Minibinder variants against a Vibrionaceae tetratricopeptide repeat protein

The target was a tetratricopeptide repeat protein from Vibrionaceae.

Target sequence: MTKPNVEDISRFNRYFAIESNNEFWSLSESDLNEEEKHRLMVTAFSSLYHWKEVGTQENVELANLAVARSLCVNQSPLSVSFAQTAYHYFDKSGADWIQAFTNAVLSHALLIVGEKAQSIELYEKALSIQSDLSEGDKQVFDATFNTMPDPIIMVTTKH

Starting binder sequence: MRRRFTPEERRRRARLRRLAREFAYENLDNPDVPESALIFPGAAGFARLAAEYPEVREFIESH

Predicted starting complex, target first:
């Protein structure tokens, strides 16, 4: 048995970054029990770790957004810093559905920490972007967005 | 508003997740498949990629 070379290590980092990312988004589309909420964090942080080894800044910032989402699902105020990092990058770049999602996740994070006015502002921006998305992009965005609280109605969300 | 999936939708999503994993595994080193076709936000994302990438569509149809 030979140890993996640099190309193999890079290839596997990319593979696990992609697989973790994709499992995260599959989990993110549904109601989650407590074990699945924990798994959501595991997949998000795994994706962030592996993209930091081999990914572009866009890859890394999408992973930061996934981490922020996973922390929001688990009611952690730590979500704010990860969501803000992704927001800073995507506010003026990235695909429209990513910009919509970035606003939605930061909205959720701010709601958790009691910043309701800012949360509402960002939620409304996400809705505005959503209204202009192509049908395919809208389906991708809606699959996760539909699991998020609406800050206007002060939701204590139950599955 | 939270969305509920019917048993049929859950099975469809499970199949798409499995196919997405297999597609990524088979195409990780394929220079003719762009990285954007391997990165997808769940079952919905993989289904969307089929509309955009013939390689994904053909894979789903053949498996």
């Amino acid at each position: 048995m030979t140890k993996p070379n640099v190309e193999d290590i890079s290839r596997f980092n990319r593979y696990f970054a992609i697989e973790s990312n994709n499992e995260f988004w599959s989990l993110s589309e549904s109601d989650l029990n407590e074990e699945e909420k924990h798994r959501l964090m595991v997949t998000a942080f795994s994706s962030l770790y592996h993209w930091k080894e081999v990914g572009t800044q866009e890859n890394v910032e999408l992973a930061n957004l996934a981490v922020a989402r996973s922390l929001c699902v688990n009611q952690s105020p730590l979500s704010v810093s990860f969501a803000q990092t992704a927001y800073h990058y995507f506010d003026k770049s990235g695909a429209d559905w990513i910009q919509a999602f970035t606003n939605a996740v930061l909205s959720h994070a701010l709601l958790i920490v009691g910043e309701k006015a800012q949360s509402i502002e960002l939620y409304e921006k996400a809705l505005s972007i959503q209204s202009d998305l192509s049908e395919g992009d809208k389906q991708v965005f809606d699959a996760t967005f539909n699991t998020m609280p609406d800050p206007i109605i002060m939701v204590t969300t139950k599955h | 508003m939270r969305r509920r999936f019917t048993p049929e939708e859950r099975r469809r999503r499970a199949r798409l997740r499995r196919l997405a994993r297999e597609f990524a595994y088979e195409n990780l080193d394929n220079p003719d498949v762009p990285e954007s076709a391997l990165i997808f936000p769940g079952a919905a994302g993989f289904a969307r990629l089929a509309a955009e990438y013939p390689e994904v569509r053909e894979f789903i149809e053949s498996h």

All structures and outcomes were computed, not measured, with each effect judged by comparing predicted interfaces.

The first mutant, R17M with I39F and G42I, ranked far lower than the starting design. Binder Arg17 had rested against target Ser26, Ile39 against target Trp51, and Gly42 had only grazed the surface. The mutant could not be placed reliably, so its contacts were unknown, though the larger loop side chains may have lacked room.

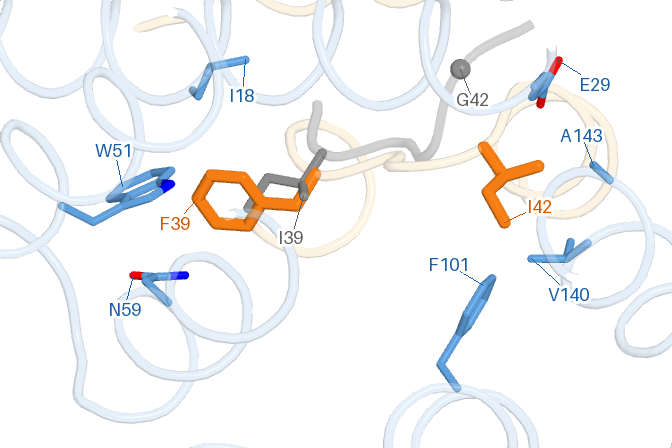
I39F and G42I, with old side chains in gray, new ones in orange and target residues, including Ile18, Glu29 and Trp51, in blue. The close-ups each come from a single predicted structure, whose polar contacts are dashed; a bond that most other predictions lack is treated as absent in the text.

R17H with R48Q was predicted to boost binding. In the binder's first helix, His17 kept the contact with target Ser26. In the second, Gln48 stayed against target Gly136, left Val140 and replaced a salt bridge to Asp137 with a hydrogen bond. Elsewhere, binder Arg2 gained hydrogen bonds to the backbone of target Phe145 and Met148, while binder Ala44 lost its backbone bond to target Glu29. Neither substitution could be credited alone, and the pair became the current lead.

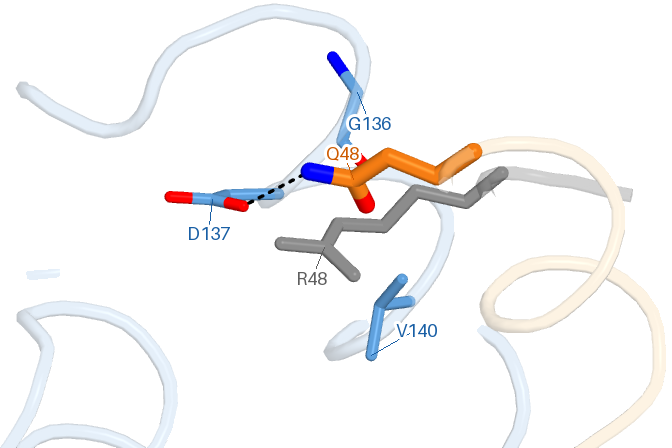
R48Q with target Gly136, Asp137 and Val140.

Predicted binding was weaker when F5Y, F40T and G42Y were added to the current lead. Of these binder loop residues, only Phe40 had made substantial contact, with target Asn22. No dependable pose emerged, but a tyrosine in place of Gly42 might have crowded target Trp25 and Glu29.

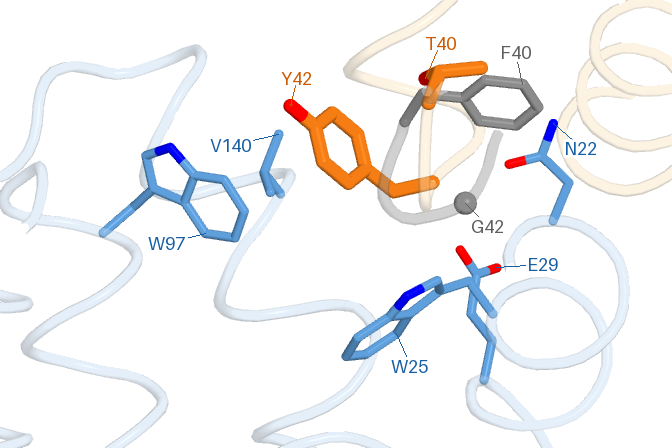
G42Y and F40T with target Asn22, Trp25 and Glu29.

The single substitution I39N was expected to hurt. Binder Ile39 had packed against target Ile18 and Trp51. Asparagine kept the Trp51 contact and hydrogen-bonded to target Asn21, but lost Ile18, and contacts made by binder Arg2 and Arg4 also lapsed. The new hydrogen bond apparently did not repay the loss of nonpolar packing.

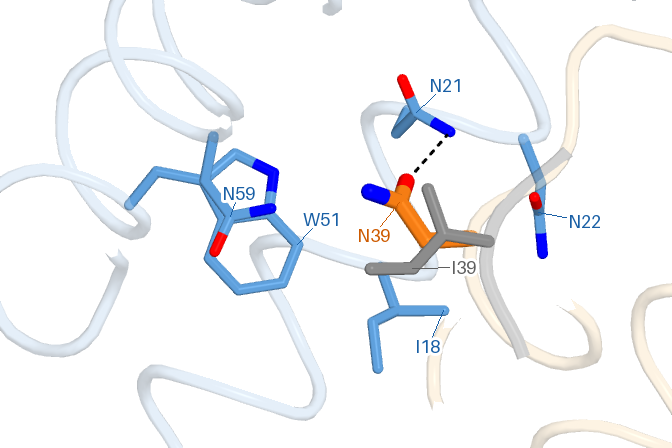
I39N with target Ile18, Asn21 and Trp51.

E35F ranked lower than the current lead. Glu35, in a binder loop, had formed a salt bridge with target Arg14, which an uncharged ring cannot do. That loss was a likely cause, although the mutant's placement was too uncertain to confirm it.

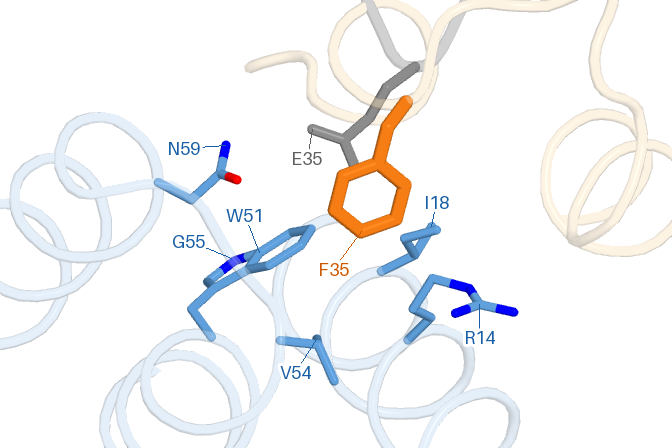
E35F with target Arg14, Ile18 and Trp51.

Together, R4A, R13M and L38I were predicted to diminish binding. Binder Arg4 and Arg13 had formed salt bridges with target Asp31 and Glu29, whereas Ala4 hardly reached the former and Met13 simply leaned on the latter. Binder residue 38 exchanged packing on target Ile18 for a backbone hydrogen bond to Asn22, and binder Arg2 lost its bonds to the target backbone. Removing the charge pairs plausibly contributed.

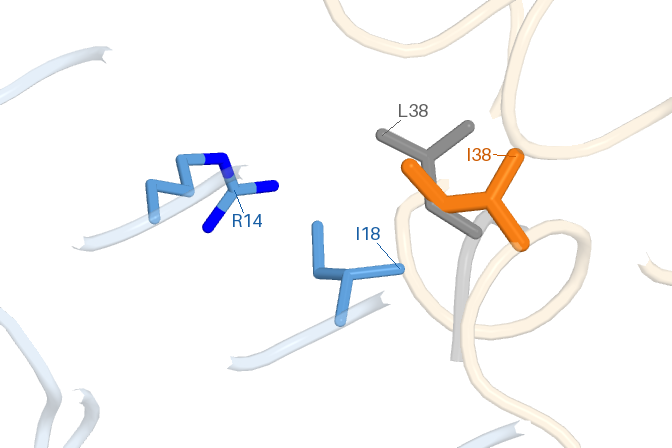
L38I with target Arg14 and Ile18.

The mutant carrying R13L and L38M ranked lower. It removed the binder charge that had paired with target Glu29 and put a more flexible side chain where Leu38 had met target Ile18. Either could have mattered, and the modelled complex was too unreliable to show new contacts.

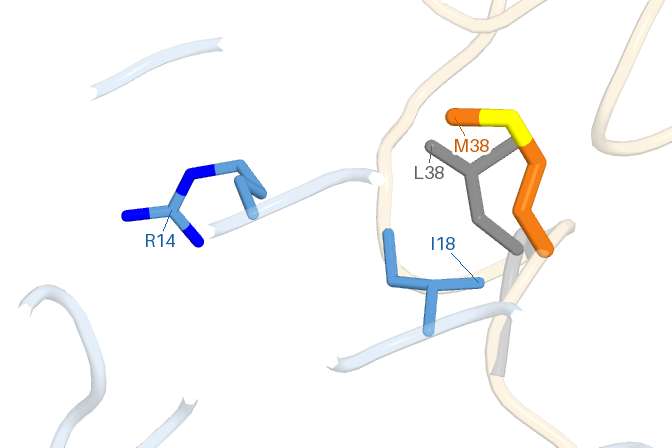
L38M with target Arg14 and Ile18.

With L28P and A44S, predicted binding was much weaker. Binder Leu28 had lain against target Arg11, Arg14 and Tyr15, with a backbone hydrogen bond to Arg14, and binder Ala44 against target Gln139 and Val140. Proline may have distorted the loop, and serine may have suited the valine less well, but there was no trustworthy pose to check.

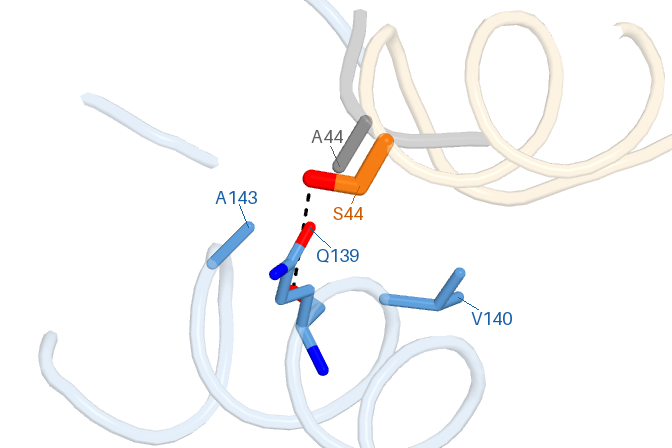
A44S with target Gln139, Val140 and Ala143.

Y25R ranked higher than the current lead. Tyr25, in the binder's first helix, had packed against target Tyr15, while arginine instead formed a salt bridge with target Glu19. Binder Arg2 lost its packing on target Met148, but pairing with the acidic side chain seemed to be worth more than the lost contacts. The substitution was carried forward.

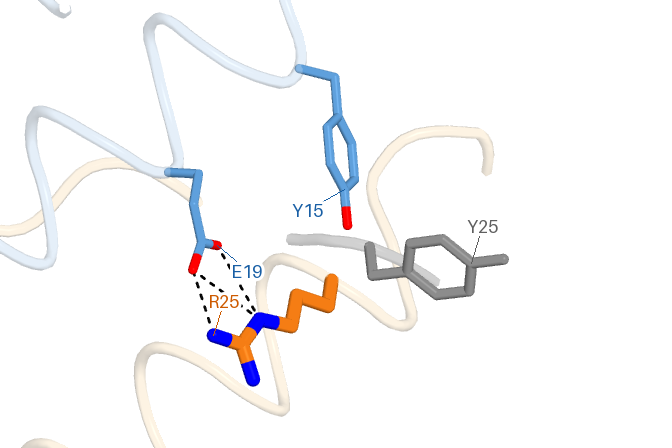
Y25R with target Tyr15 and Glu19.

The loop substitutions L28I, E35D and F40P were predicted to boost binding greatly. Binder Leu28 had packed only on target Tyr15 in the current lead, and Ile28 reached Ile18 as well. The shorter Asp35 kept the salt bridge to target Arg14 without packing against it. Pro40 gave up the packing and backbone hydrogen bond of Phe40 with target Asn22, while neighbouring binder Ile39 gained contact with target Asn21. Broader nonpolar contact or a stiffer loop could have explained the gain, but no substitution was tested alone. All three entered the current lead.

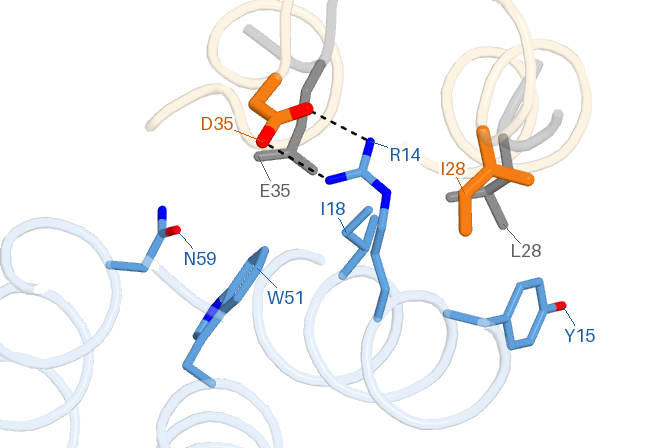
L28I and E35D with target Arg14, Tyr15 and Ile18.

R3N combined with A44W was expected to hurt. Binder residue 3 only brushed target Asn146 before and after, and Trp44 met the same target residues as alanine had, Gln139 and Val140. The large ring thus found no new partner, while binder Arg2 lost its hydrogen bond to the backbone of target Phe145, perhaps through a small shift of the binder.

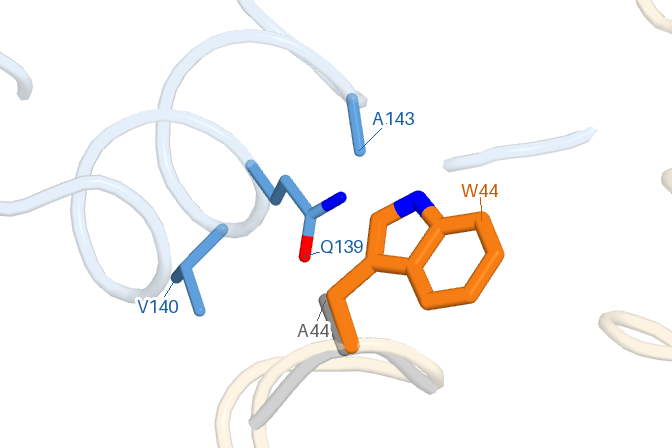
A44W with target Gln139, Val140 and Ala143.

A mutant with A20S, D29R and P41L ranked far lower. Binder Asp29 had formed a salt bridge with target Arg11, and Arg29 put a positive charge beside it instead. Leu41 retained the proline's contacts with target Trp25 and Trp97 but lost Val140, while binder residue 20 remained marginal. Repulsion and poorer packing were both plausible causes.

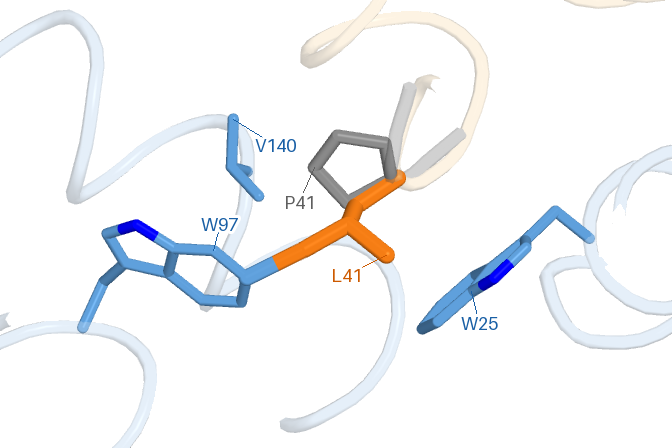
P41L with target Trp25, Trp97 and Val140.

M1H left predicted binding essentially unchanged. Neither side chain at the binder's N terminus made lasting contact with the target. Binder His17 gained packing against target Glu29 to no evident benefit, and the substitution was not kept.

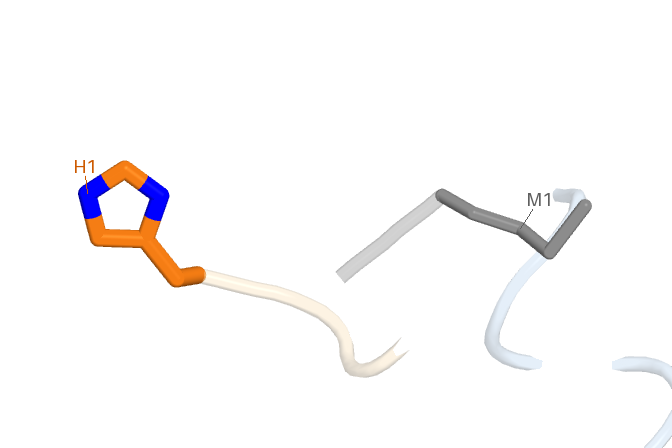
M1H, with the old binder laid onto the new pose and no target residue near enough to draw.

Predicted binding was weaker with R25E and P41V. Binder Glu25 faced target Glu19 with a like charge where arginine had made a salt bridge. Val41 kept the proline's contacts with target Trp25, Trp97 and Val140, so the charge reversal was the likelier cause, though a looser loop could not be excluded.

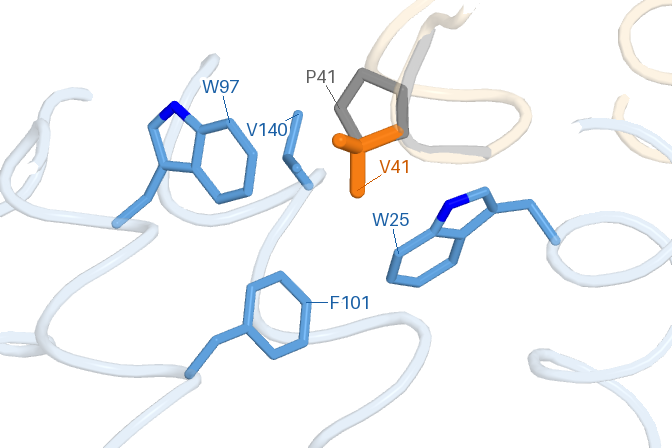
P41V with target Trp25, Trp97 and Val140.

A20L, G42L and A43Y together were expected to hurt badly. The small binder residues they replaced had just skimmed the target, Ala20 at Asn22, Gly42 at Trp25 and Glu29, and Ala43 at Glu29. The mutant had no well-defined position on the target, which suggested that those light contacts had not meant spare room.

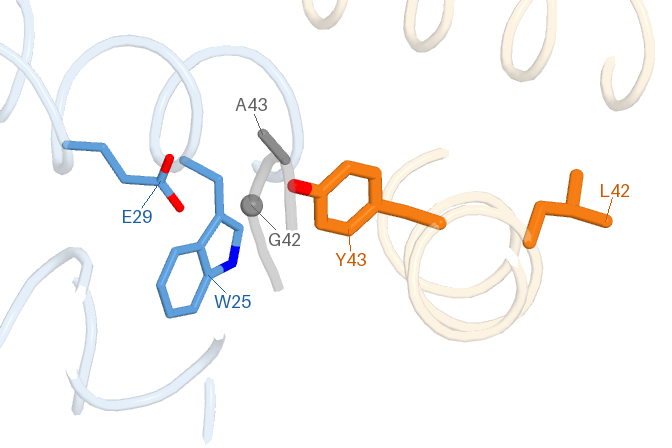
G42L and A43Y, with the mutant laid onto the earlier design's pose beside target Trp25 and Glu29.

H17T with D29A was predicted to diminish binding sharply. Binder His17 had packed on target Ser26 and hydrogen-bonded to target Glu29, and binder Asp29 had paired with target Arg11. Alanine cannot form that salt bridge and threonine may have been too short to replace histidine, but the new contacts could not be modelled with confidence.

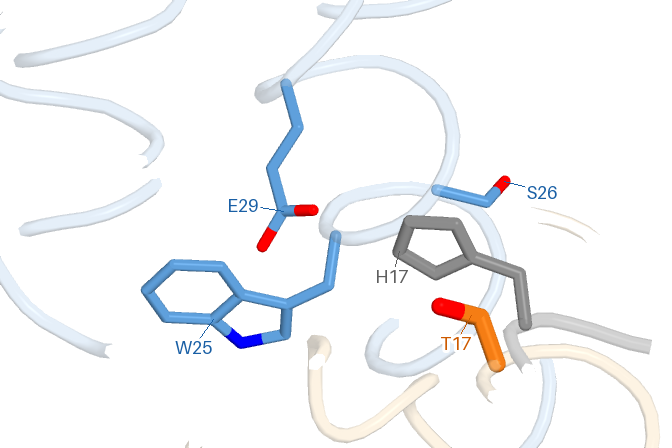
H17T, with the mutant laid onto the earlier design's pose beside target Trp25, Ser26 and Glu29.

L38I on its own ranked lower than the current lead. Like leucine, binder Ile38 packed on target Ile18 and made a backbone hydrogen bond to target Asn22, so the local contacts did not explain the result. Farther away, binder Arg2 lost its hydrogen bond to the backbone of target Met148.

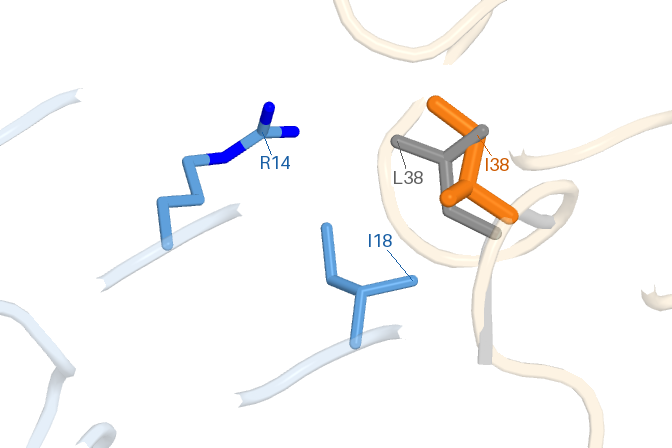
L38I with target Arg14 and Ile18.

The best design overall carried R17H, Y25R, L28I, E35D, F40P and R48Q. It ranked far higher than the starting design, and its interface was predicted with confidence.

Final binder sequence: MRRRFTPEERRRRARLHRLAREFARENIDNPDVPDSALIPPGAAGFAQLAAEYPEVREFIESH

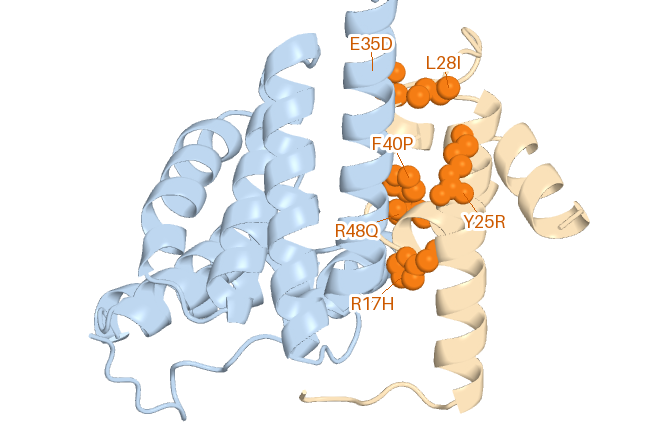
The whole final complex, with the target in pale blue, the binder in pale orange and side chains that differ from the start as orange spheres.

The predictions favored a binder that complemented the target's charges. In the best design, binder Asp29 and Asp35 paired with target Arg11 and Arg14, binder Arg21 and Arg25 with target Glu19, and binder Arg13 with target Glu29. Single substitutions supported a positive side chain at position 25 and an acidic one at 35, while the evidence at 13 and 29 came from combined changes, and 21 was never varied. Polar side chains added hydrogen bonds, from binder His17 to target Glu29, Gln48 to target Asp137, and Arg2 to target Tyr123 and the backbone of Phe145 and Met148.

For packing, the predictions favored medium-sized aliphatic side chains, with binder Ile28, Leu38 and Ile39 gathered around target Ile18 and extending to Tyr15 and Trp51. Compact residues covered the other nonpolar surface, binder Pro41 against target Trp25, Trp97 and Val140, and binder Ala44 against target Gln139 and Val140. The predictions disfavored asparagine at binder position 39 and even isoleucine at 38. On the less direct evidence of combined substitutions, they also argued against like charges beside target Arg11 or Glu19, proline at binder position 28, and bulky replacements for the binder's small residues at 20 and 42 to 44, most consistently Gly42.